# Reading a nanobody interface one mutation at a time

Target, a winged helix-turn-helix domain-containing protein from Rhodococcus: MSGLQASGQRTPLWEAYLMADPNKTPNLPSHHHMAWPTLVVMKRLDRPVTNKEANQLVAAELGLSPDQVALRRGNTSRTVLDYRLAWSRTLLRGIGAIENVGPALWVITERGRLVTEEDVAAVSATMLREFVERQAHRRQG

Starting nanobody, numbered sequentially along the chain: EVQLVESGGGLVQAGGSLRLSCVASGITGGLINMAWYRQPPGNERDWVATINGEKLYYADSVKGRFTVSRDNAKNTLYLQMNSLEPEDTATYYCWDNRHNIWGQGTLVTVSS

This is the structural model for those sequences.
């Protein structure tokens, strides 16, 4: 861990968060901070991607350690990483950047190819809550 | 309510063809975002093909051999399967994104 990241804002926001050391190593980024790396990975793909493959590609993009990847949520089989990345995809779907083309299967949209890091950073917790509520109401008949 | 019913499965020799149908009842506004999945015996359900608006997507294992299409007048999704291989043996399911529902499946057996 290094303090070299204190000089200026020369790194992308999501990389700066990875270098932050509040005594929480190994830390995982929040779902909000992993949303941009998720979209970066998907911008490179011109094909559908599963949840599992997307998670693997994002972990590689962020250079996560084996310990970070393996960190479990309590006694469940689901990792903290996989849980947070599912929320990252929910955020990206909510702004129309990605969409499902099957259960657990995603593509980037034409809008998503134009989405910037700043656009993702601007999504608030309130907006995300509204996306989730809108999704739930769509399923009520 | 909304239901999906697959049909057209059966026993076919390797190299043969089958056309699967998925009739959607209770859906209005057309078949916009739907997919085919398959479950080989003893294995997980795998994605096969998707129709999403005007875009078509295929798993690598079926590209060039399978074609997904729809007929909105009949509320029916199709999967044309050509050049079938024994590895294509599976129960085939259709899925509708809007309602997040599955059909009951239709069995395809490809013999060598």

No laboratory measurements were used here: the structures, the contacts and the effects on binding are all computational predictions.

## CDR3 and the target's N100

Q: The binder's N97 sits in CDR3, the third of the nanobody's variable loops. What happens if N97S shortens it?

A: The variant is predicted to diminish binding, so the parent sequence stays as it is. In the parent, N97 only grazes the target's N100, which lies on a strand. With S97, the model finds no placement against the target that can be trusted, so there are no new contacts to read. Serine is smaller than asparagine and lacks its amide, so it may offer this polar spot too little.

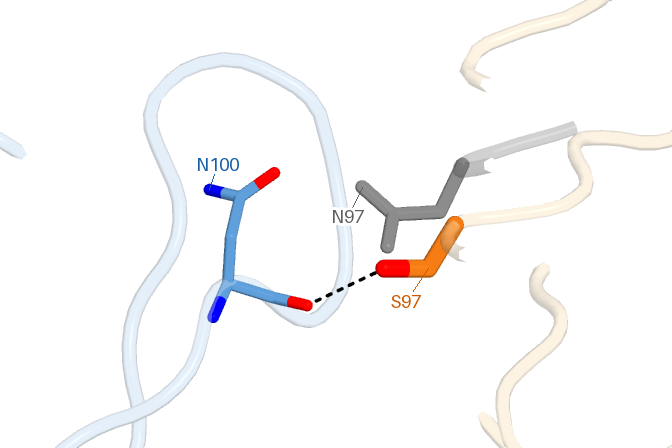
Close-up of N97S, with the old side chain in gray, the new one in orange and the target's N100 in blue. Each close-up shows one of several predicted models, with close polar atoms joined by dashes; the text follows the consensus of the predictions, so the two can differ.

Q: What if three loops change at once, with A35E in CDR1, T50I in CDR2 and W95Q in CDR3?

A: This combination is also predicted to diminish binding, and it is not kept. In the parent, W95 packs against the target's G102 and P103. T50 hydrogen-bonds to the backbone of V101 and packs on its side chain, while A35 lies just within reach of V101. The variant has no reliable pose. Replacing a large aromatic ring with polar glutamine probably costs hydrophobic contact at G102 and P103, but the three mutations were made together and the blame can't be divided.

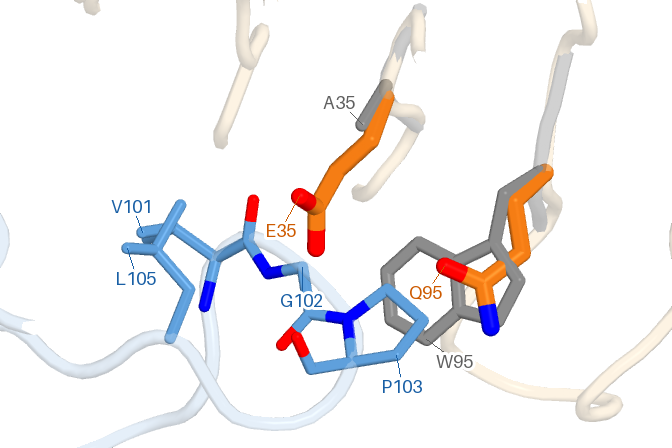
Close-up of W95Q and A35E, laid onto the earlier design's pose, near the target's V101, G102, P103 and L105.

Q: The binder has its own N100, further along CDR3. What does N100Q do there?

A: It is predicted to boost binding, and Q100 joins the parent sequence. The direct contacts don't say why. The old side chain made only slight contact with the target's R139, and the new one holds no steady contact at all. The visible gain is at a neighbor: the binder's N97 now hydrogen-bonds to the backbone of the target's N100 and packs against that residue. The longer glutamine may favor a loop shape that helps N97, though this is only an inference.

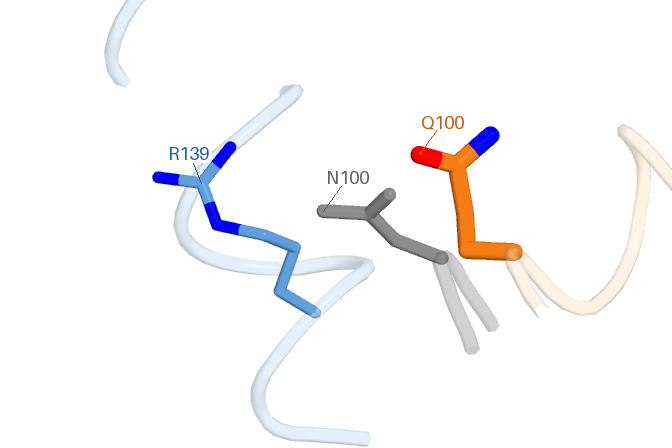
Close-up of N100Q in the binder, with the target's R139.

## CDR2 and CDR1 around V101

Q: N52 is in CDR2, facing the target's strand. What does N52Y change?

A: The variant is predicted to boost binding, and Y52 is carried forward. N52 had hydrogen-bonded to E99 and packed on V101. Y52 gives up that hydrogen bond but packs on E99, V101 and V107. Elsewhere, N97 gains a hydrogen bond to the target's N100, while Y37 loses its bond to the backbone of P103. A likely reason for the gain is that the larger aromatic side chain covers more of the two valines.

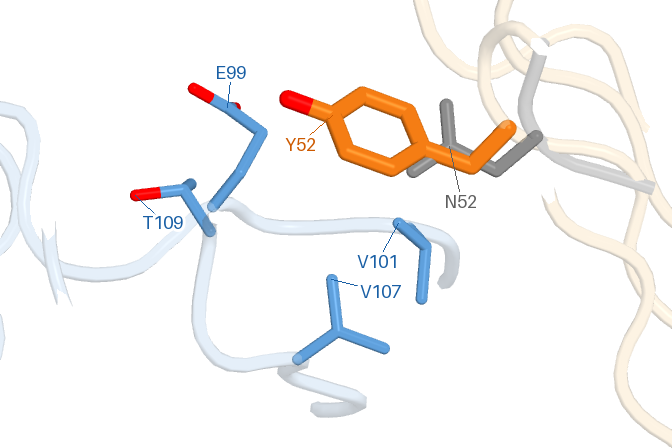
Close-up of N52Y, with the target's E99, V101, V107 and T109.

Q: What if charge is rearranged across two loops, with N33D and A35K in CDR1 and K55S in CDR2?

A: Binding is predicted to diminish sharply, and the parent sequence is unchanged. N33 had hydrogen-bonded to the backbone of the target's N100 and packed on V101. A35 and K55 were more marginal, lightly touching V101 and E110 respectively. No dependable pose emerges for the variant. Putting a charged lysine beside greasy V101 is one plausible problem, but the data don't separate it from the other two mutations.

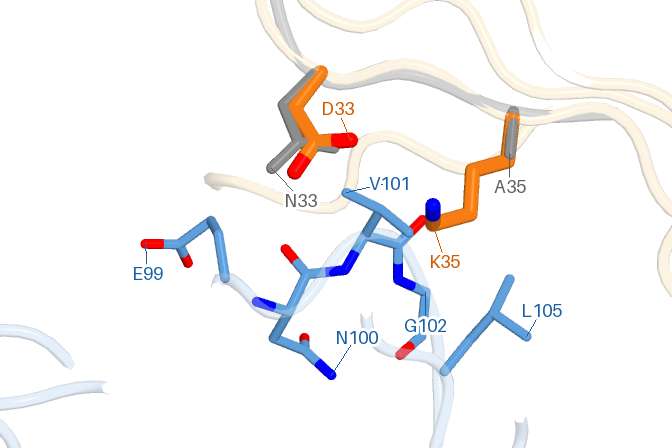
Close-up of N33D and A35K, laid onto the earlier design's pose, with the target's E99, N100, V101, G102 and L105.

Q: N33D can also be paired with a different partner. What does N33D/Y52L do?

A: Together the two mutations are predicted to boost binding, and both enter the parent sequence. At first sight the local contacts get poorer. D33 gives up the hydrogen bond to the backbone of N100 and only brushes V101, while L52 packs on V101 but no longer on E99 or V107. T50, Y57 and N97 each lose a contact too. In return, Y37 regains its hydrogen bond to the backbone of P103, and D60 forms a salt bridge with the target's R47. That pairing of opposite charges may help offset the losses. The result doesn't show which mutation matters more, only that D33 is tolerated in this company.

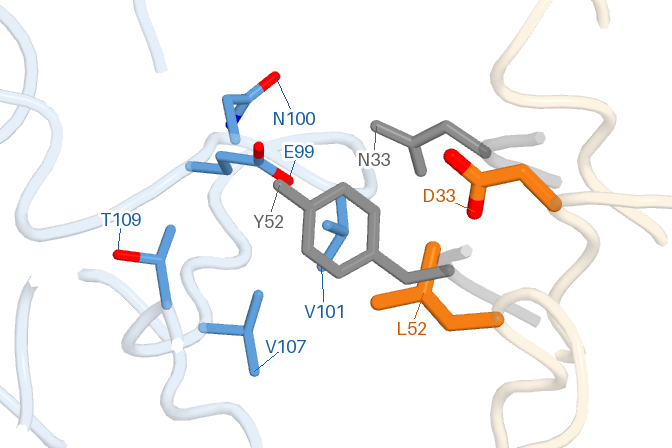
Close-up of Y52L and N33D, with the target's E99, N100, V101, V107 and T109.

## Position 97 beside E99

Q: What does Y57F/Y58S/N97R do, with two mutations in CDR2 and one in CDR3?

A: It is predicted to boost binding, and all three mutations are carried forward. F57 keeps the packing of Y57 on R47 and P48, and S58 touches R47 as lightly as Y58 did. The clearest change is at position 97. N97 had hydrogen-bonded to the backbone of N100 and G102 and packed on V101. R97 keeps the N100 bond and the V101 packing, drops the G102 bond, and adds a salt bridge with E99. Positive arginine is a natural match for negative E99, but with three mutations made at once the credit remains open.

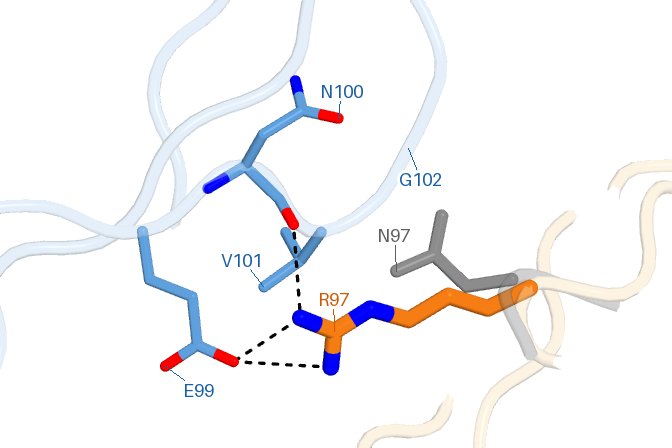
Close-up of N97R from the Y57F/Y58S/N97R variant, with the target's E99, N100, V101 and G102.

Q: Can an aromatic residue take over at 97, in the variant T50I/S58V/R97Y?

A: This one is predicted to diminish binding by a large margin, so R97, T50 and S58 all stay. The model gives no trustworthy pose. Tyrosine can't maintain the salt bridge with E99, but that loss alone may not account for so large a drop. T50 and S58 made only light contacts in the parent, with P48 and L105 and with R47 respectively, and their part in the result can't be isolated.

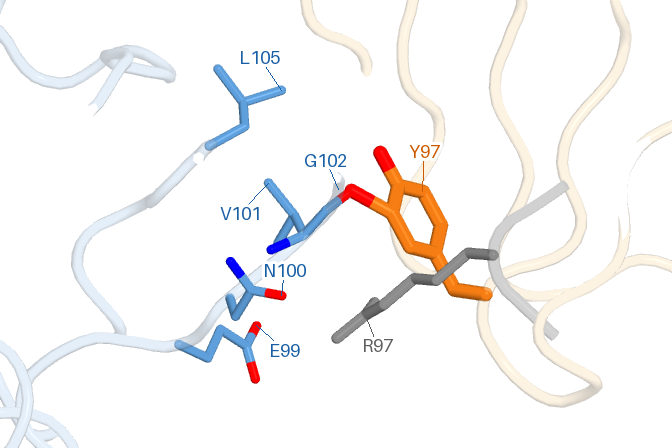
Close-up of R97Y from the T50I/S58V/R97Y variant, with the target's E99, N100, V101, G102 and L105.

Q: What if the charge at 97 is kept but the side chain at 52 is removed, as in L52G/R97K?

A: Binding is predicted to diminish greatly, and the parent sequence stands. G52 has no side chain to pack on V101, and it makes no steady contact with the target. K97 keeps the positive charge but not the salt bridge, and merely skims N100 and V101. The lost hydrophobic contact at 52 probably contributes, though the lysine may too.

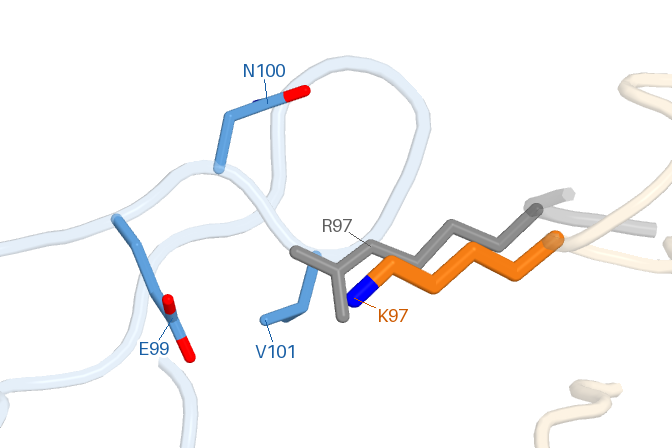
Close-up of R97K from the L52G/R97K variant, with the target's E99, N100 and V101.

Q: Does the edge of CDR2 care about a hydroxyl or a small polar residue? F57Y/S58V tests both.

A: Predicted binding is essentially unchanged, and the parent sequence is kept. Y57 packs on R47 and P48 just as F57 does. V58 loses the slight touch on R47 that S58 had, with no visible penalty. Both versions of residue 57 are aromatic, which may be the feature that counts here.

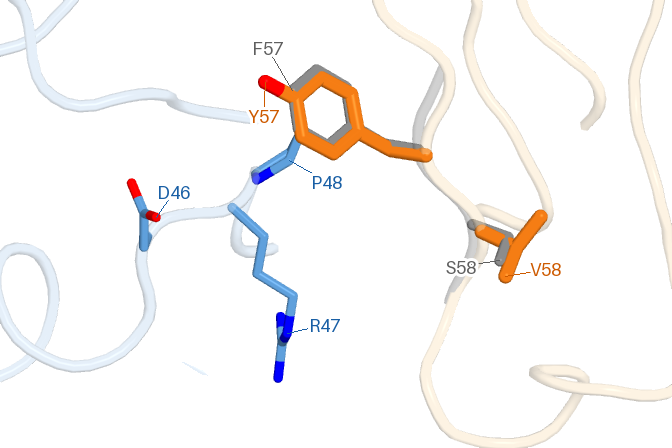
Close-up of F57Y and S58V, with the target's D46, R47 and P48.

Q: How much depends on the charge of R97? R97Q removes it without any other mutation.

A: The swap is predicted to leave binding about where it was, and R97 remains in the parent. The salt bridge with E99 disappears, and W95 no longer packs on V101. Q97 still packs on V101 and hydrogen-bonds to the backbone of N100, and it adds a bond to the backbone of G102. That extra polar contact may compensate for the missing charge.

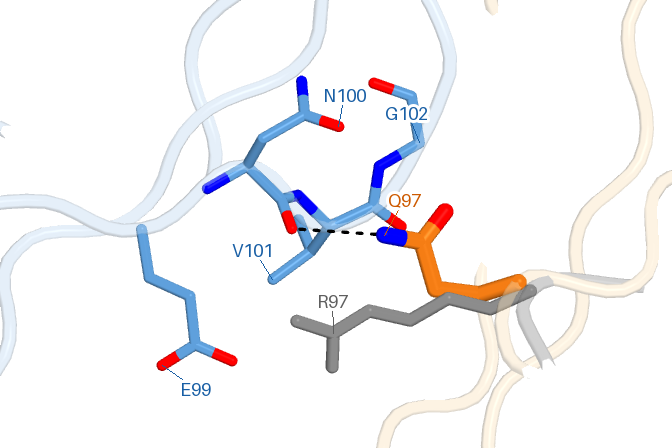
Close-up of R97Q, with the target's E99, N100, V101 and G102.

## CDR2 between R47 and V101

Q: What do three modest swaps within CDR2 do, in T50S/L52I/F57L?

A: The variant is predicted to diminish binding, and none of the three is kept. I52 packs on V101 as L52 did. S50 still brushes L105 but loses touch with P48. L57 packs on P48 but no longer on R47, although D60 now packs there. W47, a framework residue, also stops packing on the target's T50. Losing the aromatic ring at 57 may weaken the hold on R47, but the three effects can't be pulled apart.

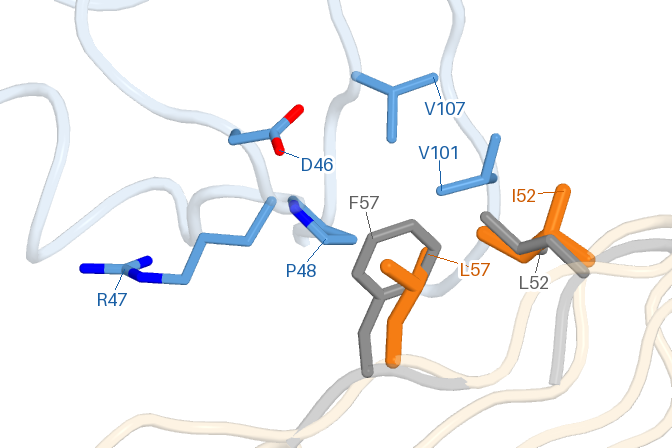
Close-up of F57L and L52I, with the target's D46, R47, P48, V101 and V107.

Q: What if charges are removed from all three loops, with D33N, E54S and R97N?

A: Binding is predicted to diminish by a large margin, and the parent sequence holds. Neither D33 nor E54 had a steady contact to lose; N33 gains a faint one with V101, and S54 gains none. N97 still packs on V101 and bonds to the backbone of G102, but the salt bridge with E99 and the bond to the backbone of N100 are gone. W95 also stops packing on V101. The shorter asparagine may reach fewer partners than arginine or glutamine, yet that is only part of a three-way change.

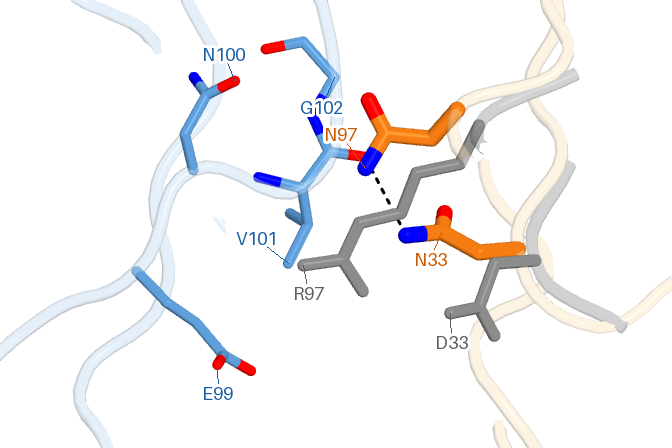
Close-up of R97N and D33N, with the target's E99, N100, V101 and G102.

Q: Does lysine at 97 do any better in different company, as in T50I/S58D/R97K?

A: Again a large loss of binding is predicted, and the parent is unchanged. This time K97 does form the salt bridge with E99 and packs on both E99 and V101, though it lacks the bond to the backbone of N100. I50 packs on V101, D58 has no steady contact, and W47 loses its packing on the target's T50. Many contacts survive, so they don't explain the size of the drop.

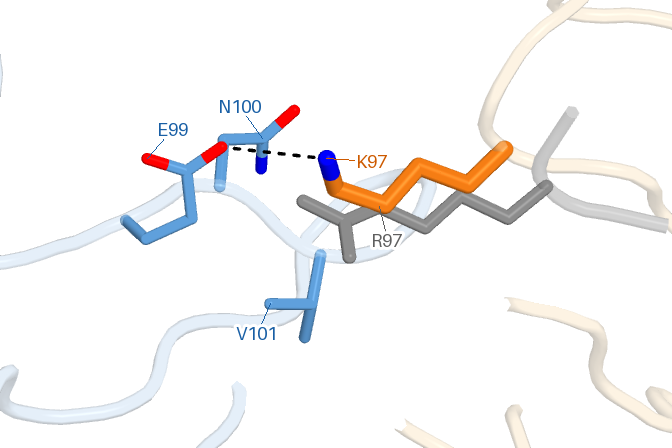
Close-up of R97K from the T50I/S58D/R97K variant, with the target's E99, N100 and V101.

## W95 and its CDR2 neighbors

Q: Can a smaller greasy residue replace the tryptophan in CDR3? W95I is tested by itself.

A: Binding is predicted to diminish severely, and W95 stays. In the parent it packs on V101, G102 and P103; the variant has no dependable pose. Isoleucine is hydrophobic too, so greasiness alone seems insufficient. The size and aromatic surface of tryptophan probably matter.

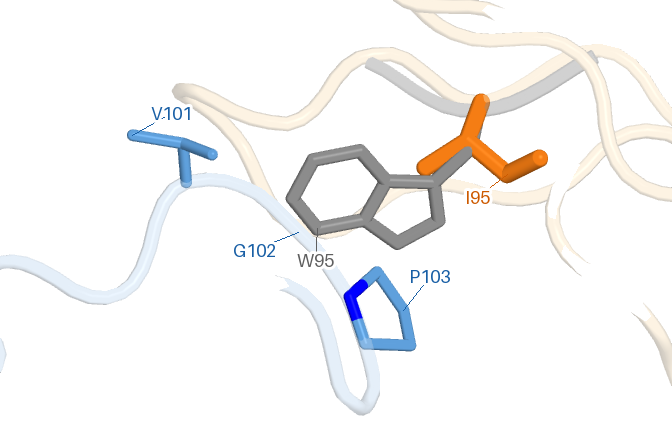
Close-up of W95I, laid onto the earlier design's pose, with the target's V101, G102 and P103.

Q: Position 52 has held a tyrosine before. What does L52F do now?

A: This single mutation is predicted to diminish binding strongly, so L52 is retained. F52 still packs on V101, just as L52 does, and no other contact change is seen. The contacts therefore don't explain the loss. It does show that an aromatic residue at 52 can't be assumed to work in every version of this binder.

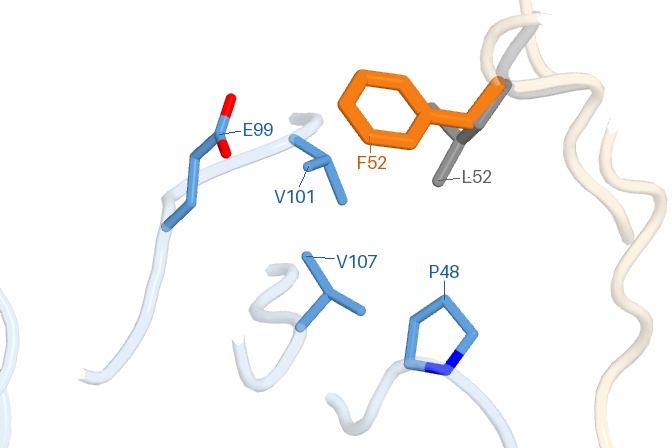
Close-up of L52F, with the target's P48, E99, V101 and V107.

Q: What if R97Q returns alongside two CDR2 mutations, as T50V/F57Q/R97Q?

A: The trio is predicted to diminish binding by a wide margin and is not carried forward. Q97 makes a good set of contacts, packing on V101 and hydrogen-bonding to N100 and to the backbone of N100 and G102. Q57, however, packs only on P48 and loses R47, and W47 no longer packs on the target's T50. Since R97Q alone was nearly neutral, suspicion falls on T50V, F57Q or the combination. Losing the aromatic ring at 57 is a plausible factor.

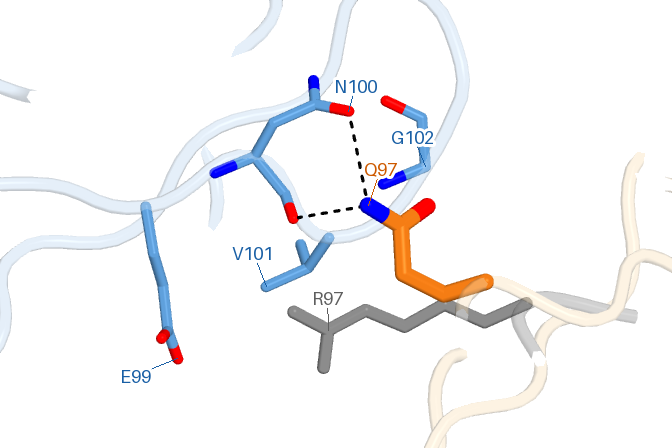
Close-up of R97Q from the T50V/F57Q/R97Q variant, with the target's E99, N100, V101 and G102.

## The final design

The overall best is the parent sequence that emerged from Y57F/Y58S/N97R. Relative to the start it carries N33D, N52L, Y57F, Y58S, N97R and N100Q. It is predicted to bind far better than the starting nanobody, with moderate confidence in the modelled interface. One blemish remains: D60, which pairs with R47, also lies close to the like-charged E53.

Final design: EVQLVESGGGLVQAGGSLRLSCVASGITGGLIDMAWYRQPPGNERDWVATILGEKLFSADSVKGRFTVSRDNAKNTLYLQMNSLEPEDTATYYCWDRRHQIWGQGTLVTVSS

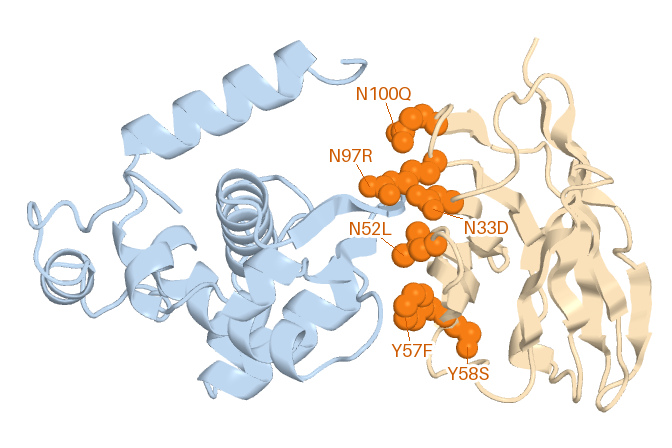
The whole final complex, with the target in pale blue, the binder in pale orange and the side chains that differ from the start as orange spheres.

## What this target wants from a binder

The predictions favor a binder that covers a greasy patch, V101 to P103 with P48 nearby, and also satisfies the polar groups around it.

Position 95 gives the clearest lesson. It favors tryptophan: isoleucine alone was predicted to be far worse, and glutamine appeared only in a losing combination. The framework residues Y37, W47 and W102 add aromatic contacts around P103, P48 and L105, but they were never mutated, so their importance is inferred from contacts alone.

Position 97 favors a long side chain that can pack on V101 and hydrogen-bond to the strand's backbone. Arginine and glutamine come out about equal, so the salt bridge with E99 looks helpful but not essential. Serine fared worse by itself. Lysine, tyrosine and a return to asparagine appeared only in losing combinations, so the case against them is weaker.

Position 52 favors leucine on V101 in the final background. Phenylalanine was predicted to be much worse there, even though tyrosine had improved on asparagine earlier. Glycine and isoleucine lost only in company.

Position 57 favors an aromatic residue against R47 and P48, with tyrosine and phenylalanine apparently interchangeable. Leucine and glutamine both lost the R47 contact, in variants that also changed other positions. Close by, an acidic residue at 60 suits R47.

Some positions call for caution. Every replacement of T50, whether by isoleucine, serine or valine, sat in a losing variant, but never alone, so keeping threonine is the safer reading rather than a proven need. Charged residues at 35 likewise appeared only in losing combinations. The gain from Q100, which touches nothing steadily, is a reminder that contacts don't explain everything.